Student: How can an antibody grip a surface that mixes acidic side chains, which are costly to strip of water, with greasy patches? The target is an SRPBCC domain-containing protein from an Acidimicrobiia bacterium.

Target: MKVVDSPRGVARLVGDVSASPLEVYRYFTDPELLTTWWPEQASVDERADGLYEFAWPGQDVRLVGQFIVTDPGRRLVFTWSFTHEPLPPSTVDIGFEEAGGGTRLTIEHTHGDDPDERQGYVDGWKHFVERLRGVLSDD

Starting Fv: VH: EVQLQQSGPDLVKPGASVKISCKTSGYLFMFYNMHWVKQSHGKSLEWIGGINPYDGETSYNQKFKDKATMTVDKSSSTGYMELRSLTSEDSAVYYCTRNLFMFNRPTPLVYWGQGTLVTVSS VL: DIQMTQTTSSLSASLGDRVTITCSASQGIDNRLNWYQQKPDGTVKLLIYYTSNLLSGVPSRFSGSGSGTDYSLTISNLEPEDIATYYCQQYDNYPLTFGGGTKLEIK

Tutor: It needs polar partners for the acids and well-fitting hydrophobic ones for the patches. All structures and binding changes here are computed, not measured. H: and L: mark the antibody's heavy and light chains, each numbered sequentially; unprefixed residues are the target's.

Student: Is H:Phe101 to Tyr a downgrade from the starting design?

Tutor: No, a predicted upgrade, and it becomes the current lead. This CDR-H3 ring lies against Leu87, Asp114, Asp116 and Glu117. Tyrosine keeps the three acidic neighbours and adds a hydrogen bond to Asp114, so its hydroxyl probably explains the gain.

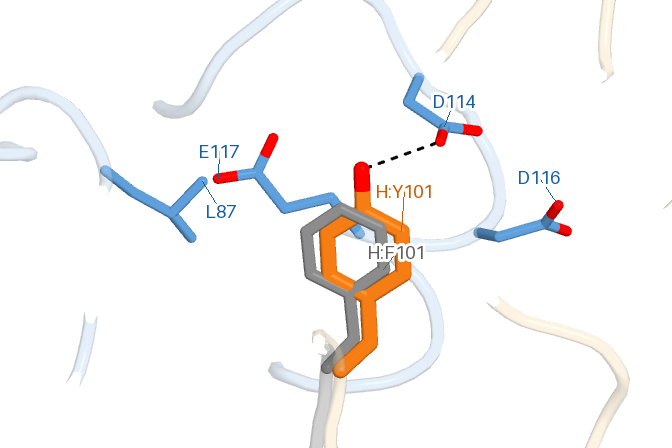
H:Phe101 to Tyr beside Leu87, Asp114, Asp116 and Glu117, with the old side chain gray, the new orange and target residues blue. Each close-up shows one of several predicted models, with close polar atoms joined by dashes; the text follows the consensus of the predictions, so the two can differ.

Student: Do H:Leu28 to Ile, H:Tyr101 to Gly and H:Pro108 to Lys together improve, impair or maintain binding?

Tutor: They likely impair it severely, and no reliable pose emerges. Glycine removes the ring and its hydrogen bond, while isoleucine reshapes a CDR-H1 contact with Trp56, Val61, Phe82 and His84. This round cannot apportion blame.

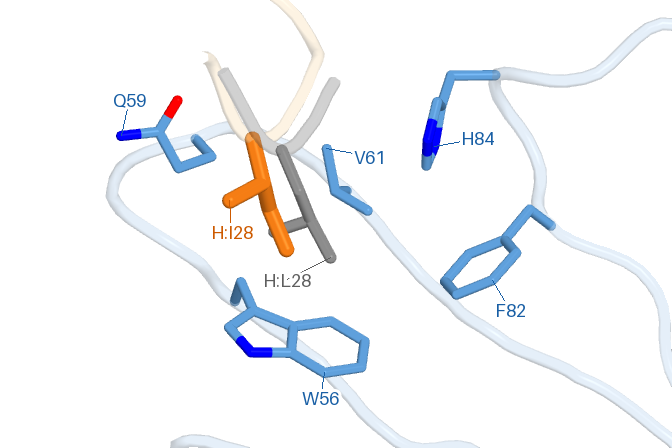
H:Leu28 to Ile with Trp56, Gln59, Val61, Phe82 and His84.

Student: True or false: with H:Val110 to Tyr, binding falls below the current lead's.

Tutor: True, in the prediction. Both side chains touch Pro86, but H:Tyr111 and L:Ser56 lose their packing there, and L:Tyr49 leaves Leu87. The larger ring may crowd its neighbours.

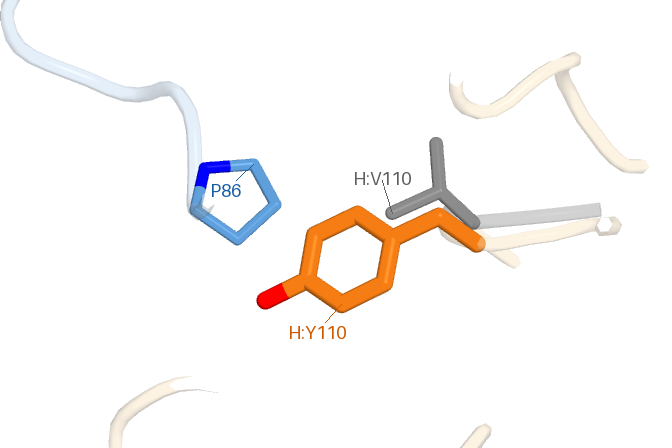
H:Val110 to Tyr beside Pro86.

Student: Does pairing H:Phe31 to Trp with H:Leu100 to Arg cost us anything?

Tutor: Yes, a large predicted loss. Tryptophan keeps Phe128 but trades His127 for Trp38, Trp56 and Phe82. Arginine only grazes Leu87, where leucine made a snug nonpolar contact. Either could be responsible.

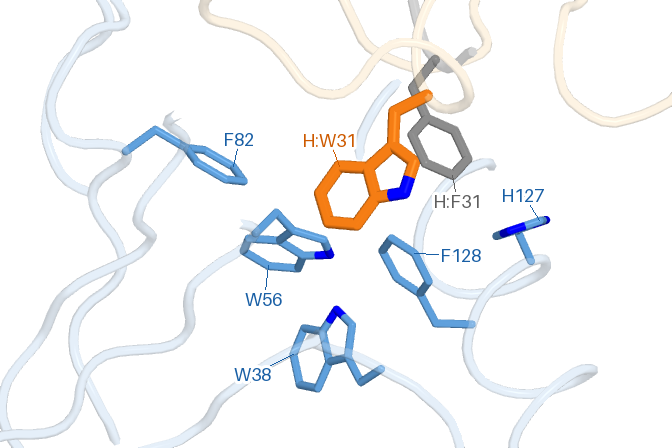
H:Phe31 to Trp with Trp38, Trp56, Phe82, His127 and Phe128.

Student: Do H:Arg98 to Leu, H:Tyr101 to Ile and H:Arg105 to Lys loosen the hold?

Tutor: Yes, the modelled hold weakens greatly, leaving no trustworthy pose. Leucine and isoleucine cannot replace the side-chain hydrogen bonds to His84's backbone and Asp114, though lysine retains the charge that paired with Asp123.

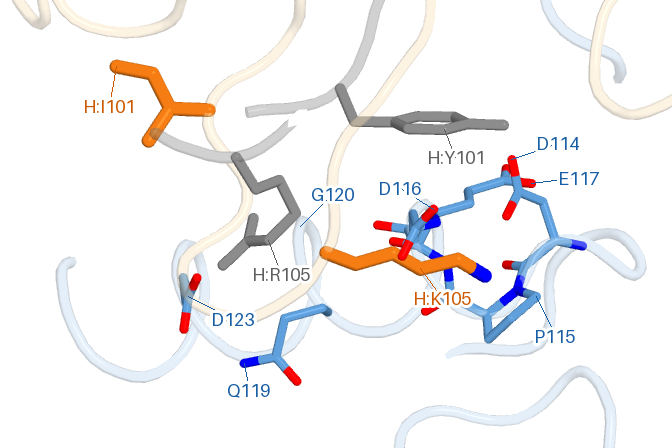
H:Tyr101 to Ile and H:Arg105 to Lys, overlaid on the earlier pose near Asp114, Asp116, Gln119 and Asp123.

Student: Suppose I order H:Leu28 to Ser with L:Tyr49 to Thr. Better or worse?

Tutor: Worse; expected binding drops. The small polar replacements give up the hydrophobic cluster around Trp56 and the framework tyrosine's contact with Leu87, and the antibody docks differently.

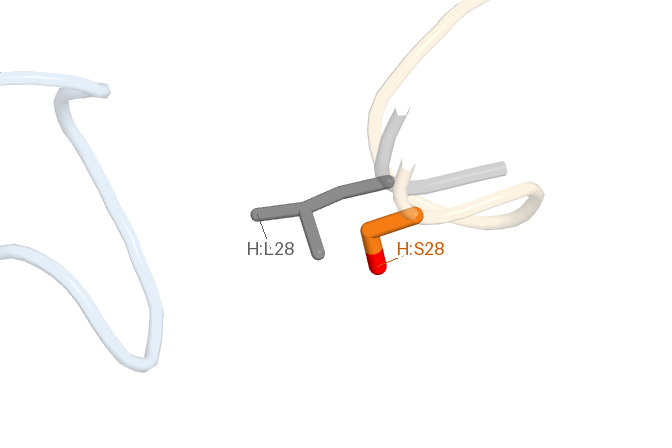
H:Leu28 to Ser, with the old binder overlaid on the new pose and no target residue close enough to draw.

Student: Is combining H:Phe31 to Leu, H:Tyr101 to Met and L:Arg32 to Tyr a downgrade?

Tutor: Yes, a steep predicted one, without a dependable pose. It removes the ring against His127 and Phe128, the hydroxyl at Asp114 and the salt bridge to Asp116 all at once.

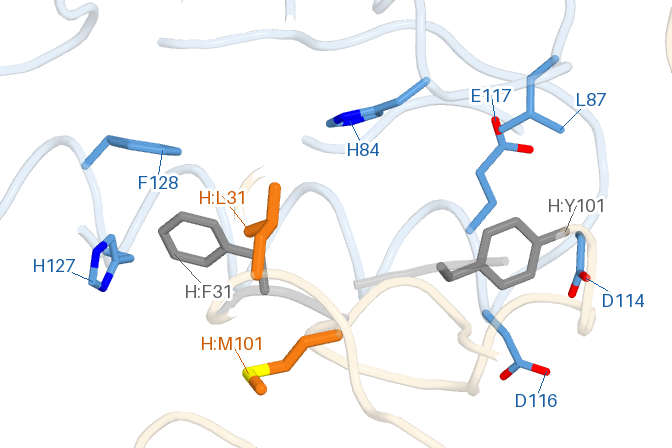
H:Tyr101 to Met and H:Phe31 to Leu, overlaid on the earlier pose near Asp114, Asp116, His127 and Phe128.

Student: How would you estimate H:Tyr32 to Phe, H:Asn104 to Val and H:Pro106 to Ala?

Tutor: They likely improve binding, and all three carry forward. Valine meets Gln119, where asparagine had no stable contact, and H:Met102 shifts from Gly120 to Phe82. Phenylalanine gives up hydrogen bonds to His84 and Glu85; alanine, like proline, just brushes Asp116. Better nonpolar packing may compensate, but no single substitution can be credited.

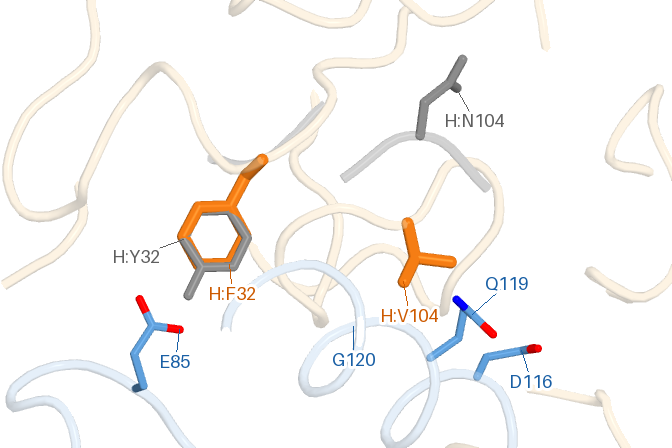
H:Asn104 to Val and H:Tyr32 to Phe near Glu85, Asp116, Gln119 and Gly120, with the old binder overlaid on the new pose.

Student: True or false: H:Tyr101 to Leu, H:Phe103 to Tyr and L:Tyr50 to Val leave us behind the current lead.

Tutor: True, far behind by prediction, with no convincing pose. Two rings bordering Asp114 disappear, and the ring against Asp123 and Gly124 gains a hydroxyl that may not fit.

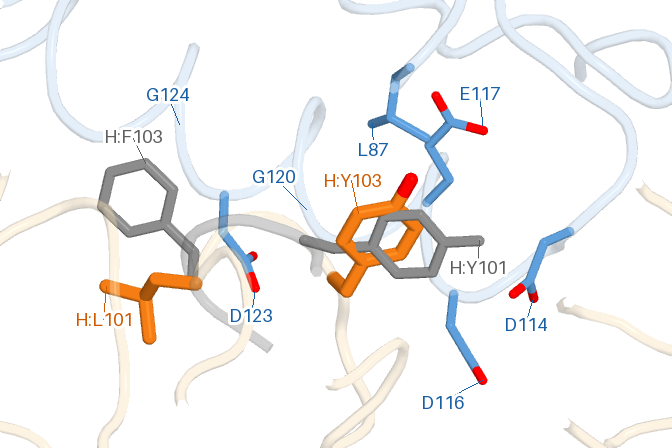
H:Phe103 to Tyr and H:Tyr101 to Leu, overlaid on the earlier pose near Leu87, Asp114, Asp123 and Gly124.

Student: Does H:Glu57 to Asp cost any binding?

Tutor: No, computed binding holds about level, and the current lead stays. Neither acid at this CDR-H2 position steadily touches the target.

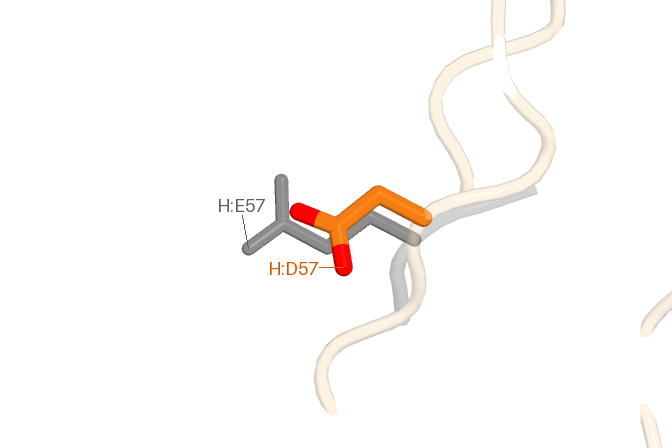
H:Glu57 to Asp, with no target residue close enough to draw.

Student: Does H:Phe103 to Asp reduce the hold?

Tutor: Yes, the predicted hold is reduced. Phenylalanine covers the helix at Asp123 and Gly124, where glycine leaves room for a ring. Aspartate loses the Gly124 contact and puts negative charge beside Asp123, probably repelling it.

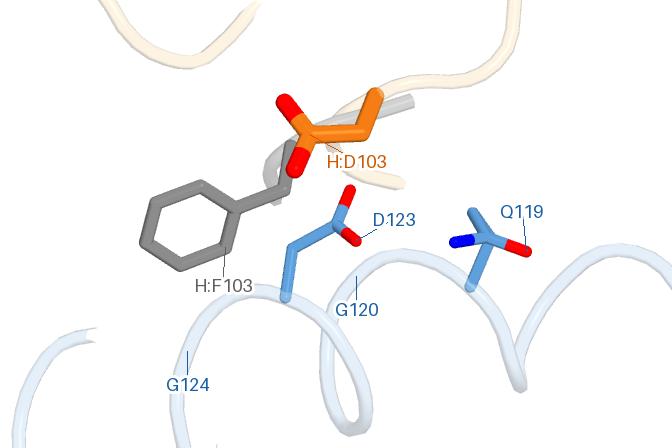
H:Phe103 to Asp with Gln119, Gly120, Asp123 and Gly124.

Student: If I order H:Met30 to Ala with H:Pro108 to Gly, is that better or worse?

Tutor: Better; predicted binding improves, making this the current lead. Neither position grips the target before or after, although proline grazed Asp114. H:Phe103 gains Gly120 and Phe128, while H:Val104 leaves Gln119. Perhaps the loops settle differently, but the contacts give no clear explanation.

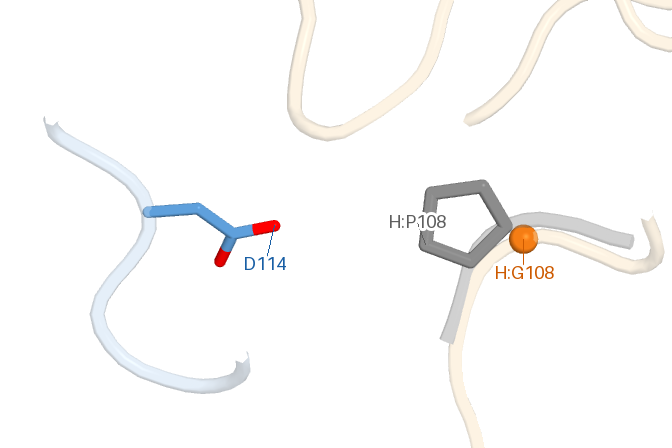
H:Pro108 to Gly near Asp114.

Student: Do H:Leu28 to His, H:Leu100 to Arg and L:Ser56 to Tyr amount to a downgrade?

Tutor: Yes, a large one in the model. Histidine keeps Trp56 but loses Val61 and Phe82, arginine again scarcely reaches Leu87, and tyrosine forfeits serine's hydrogen bond to Pro86's backbone.

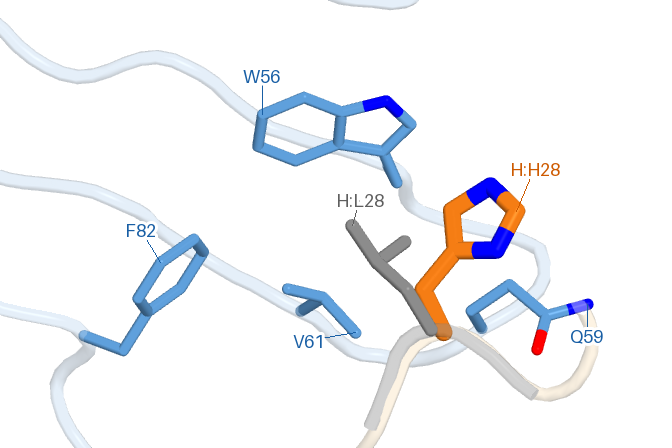
H:Leu28 to His with Trp56, Gln59, Val61 and Phe82.

Student: Would H:Tyr27 to Ser with L:Tyr49 to Ser improve, impair or maintain binding?

Tutor: Likely impair it, greatly. Both rings touch the target only lightly, yet the pose shifts without them. H:Ser27 makes a backbone hydrogen bond to Gln59, but H:Phe29 loses its own, and the H:Arg98 salt bridge to Glu85 breaks. The rings may brace the binding loops.

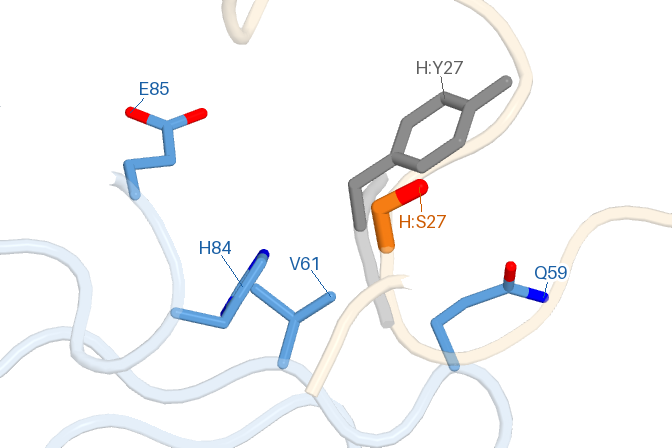
H:Tyr27 to Ser with Gln59, Val61, His84 and Glu85.

Student: True or false: H:Tyr101 to Gly alone binds less well than the current lead.

Tutor: True, much less well by prediction. The packing on Leu87 and the three acids vanishes along with the Asp114 hydrogen bond, and H:Phe103 loses Asp123 and His127. L:Tyr91 bonds to Asp114 instead, apparently too little to compensate.

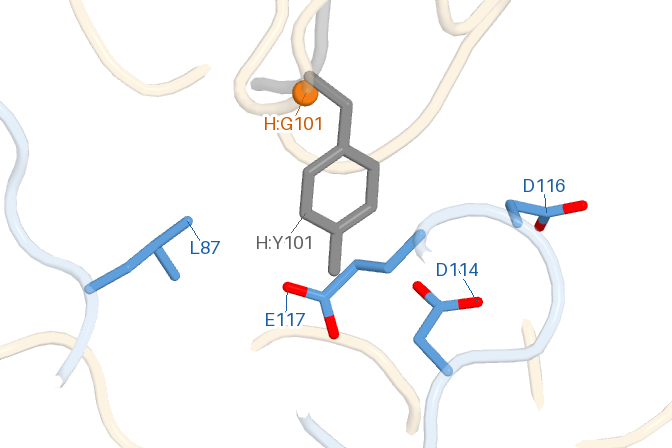
H:Tyr101 to Gly with Leu87, Asp114, Asp116 and Glu117.

Student: Is there a cost to H:Leu28 to Asn with L:Asn53 to Arg?

Tutor: Yes, a heavy predicted loss. Asparagine abandons Trp56, Val61 and Phe82 for Gln59. Arginine hydrogen-bonds to Asp113's backbone but forms no salt bridge. Lost hydrophobic packing is a plausible cause, though not isolated.

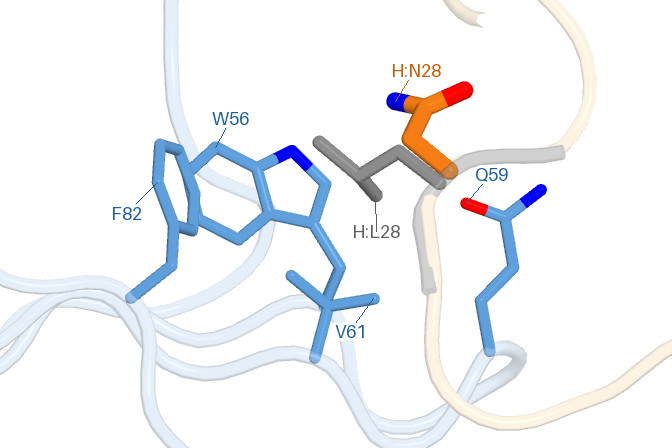
H:Leu28 to Asn with Trp56, Gln59, Val61 and Phe82.

Student: Which design comes out best, and what does this target want?

Tutor: The best is predicted to bind far better than the start. It carries H:Met30 to Ala, H:Tyr32 to Phe, H:Phe101 to Tyr, H:Asn104 to Val, H:Pro106 to Ala and H:Pro108 to Gly.

Final Fv: VH: EVQLQQSGPDLVKPGASVKISCKTSGYLFAFFNMHWVKQSHGKSLEWIGGINPYDGETSYNQKFKDKATMTVDKSSSTGYMELRSLTSEDSAVYYCTRNLYMFVRATGLVYWGQGTLVTVSS VL: DIQMTQTTSSLSASLGDRVTITCSASQGIDNRLNWYQQKPDGTVKLLIYYTSNLLSGVPSRFSGSGSGTDYSLTISNLEPEDIATYYCQQYDNYPLTFGGGTKLEIK

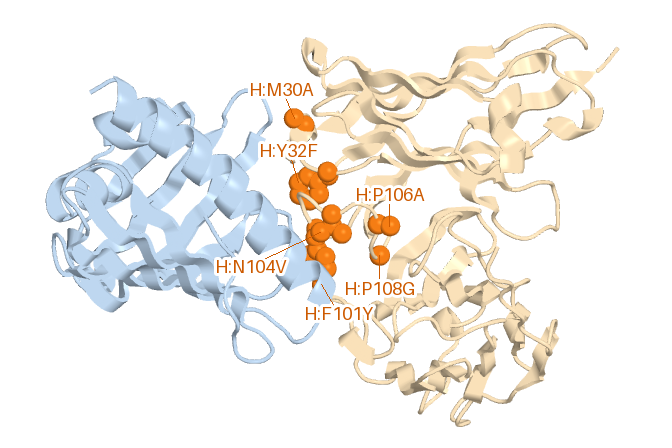
The final complex, with the target pale blue, the binder pale orange and side chains that differ from the start as orange spheres.

Tutor: Single substitutions give the clearest guidance. The predictions favor H:Tyr101, a ring with a hydrogen-bond donor for Asp114; H:Phe103 against the helix around Gly124; and compact H:Val110 at Pro86.

Less certainly, since these changed only in groups, they favor H:Leu28 against Trp56, Val61 and Phe82, H:Phe31 against His127 and Phe128, H:Leu100 on Leu87, and H:Arg98 and L:Arg32 paired with Glu85 and Asp116. They argue against negative charge beside Asp123, extra bulk at Pro86, polar replacements for those leucines, and stripping out supporting rings such as H:Tyr27 and L:Tyr49.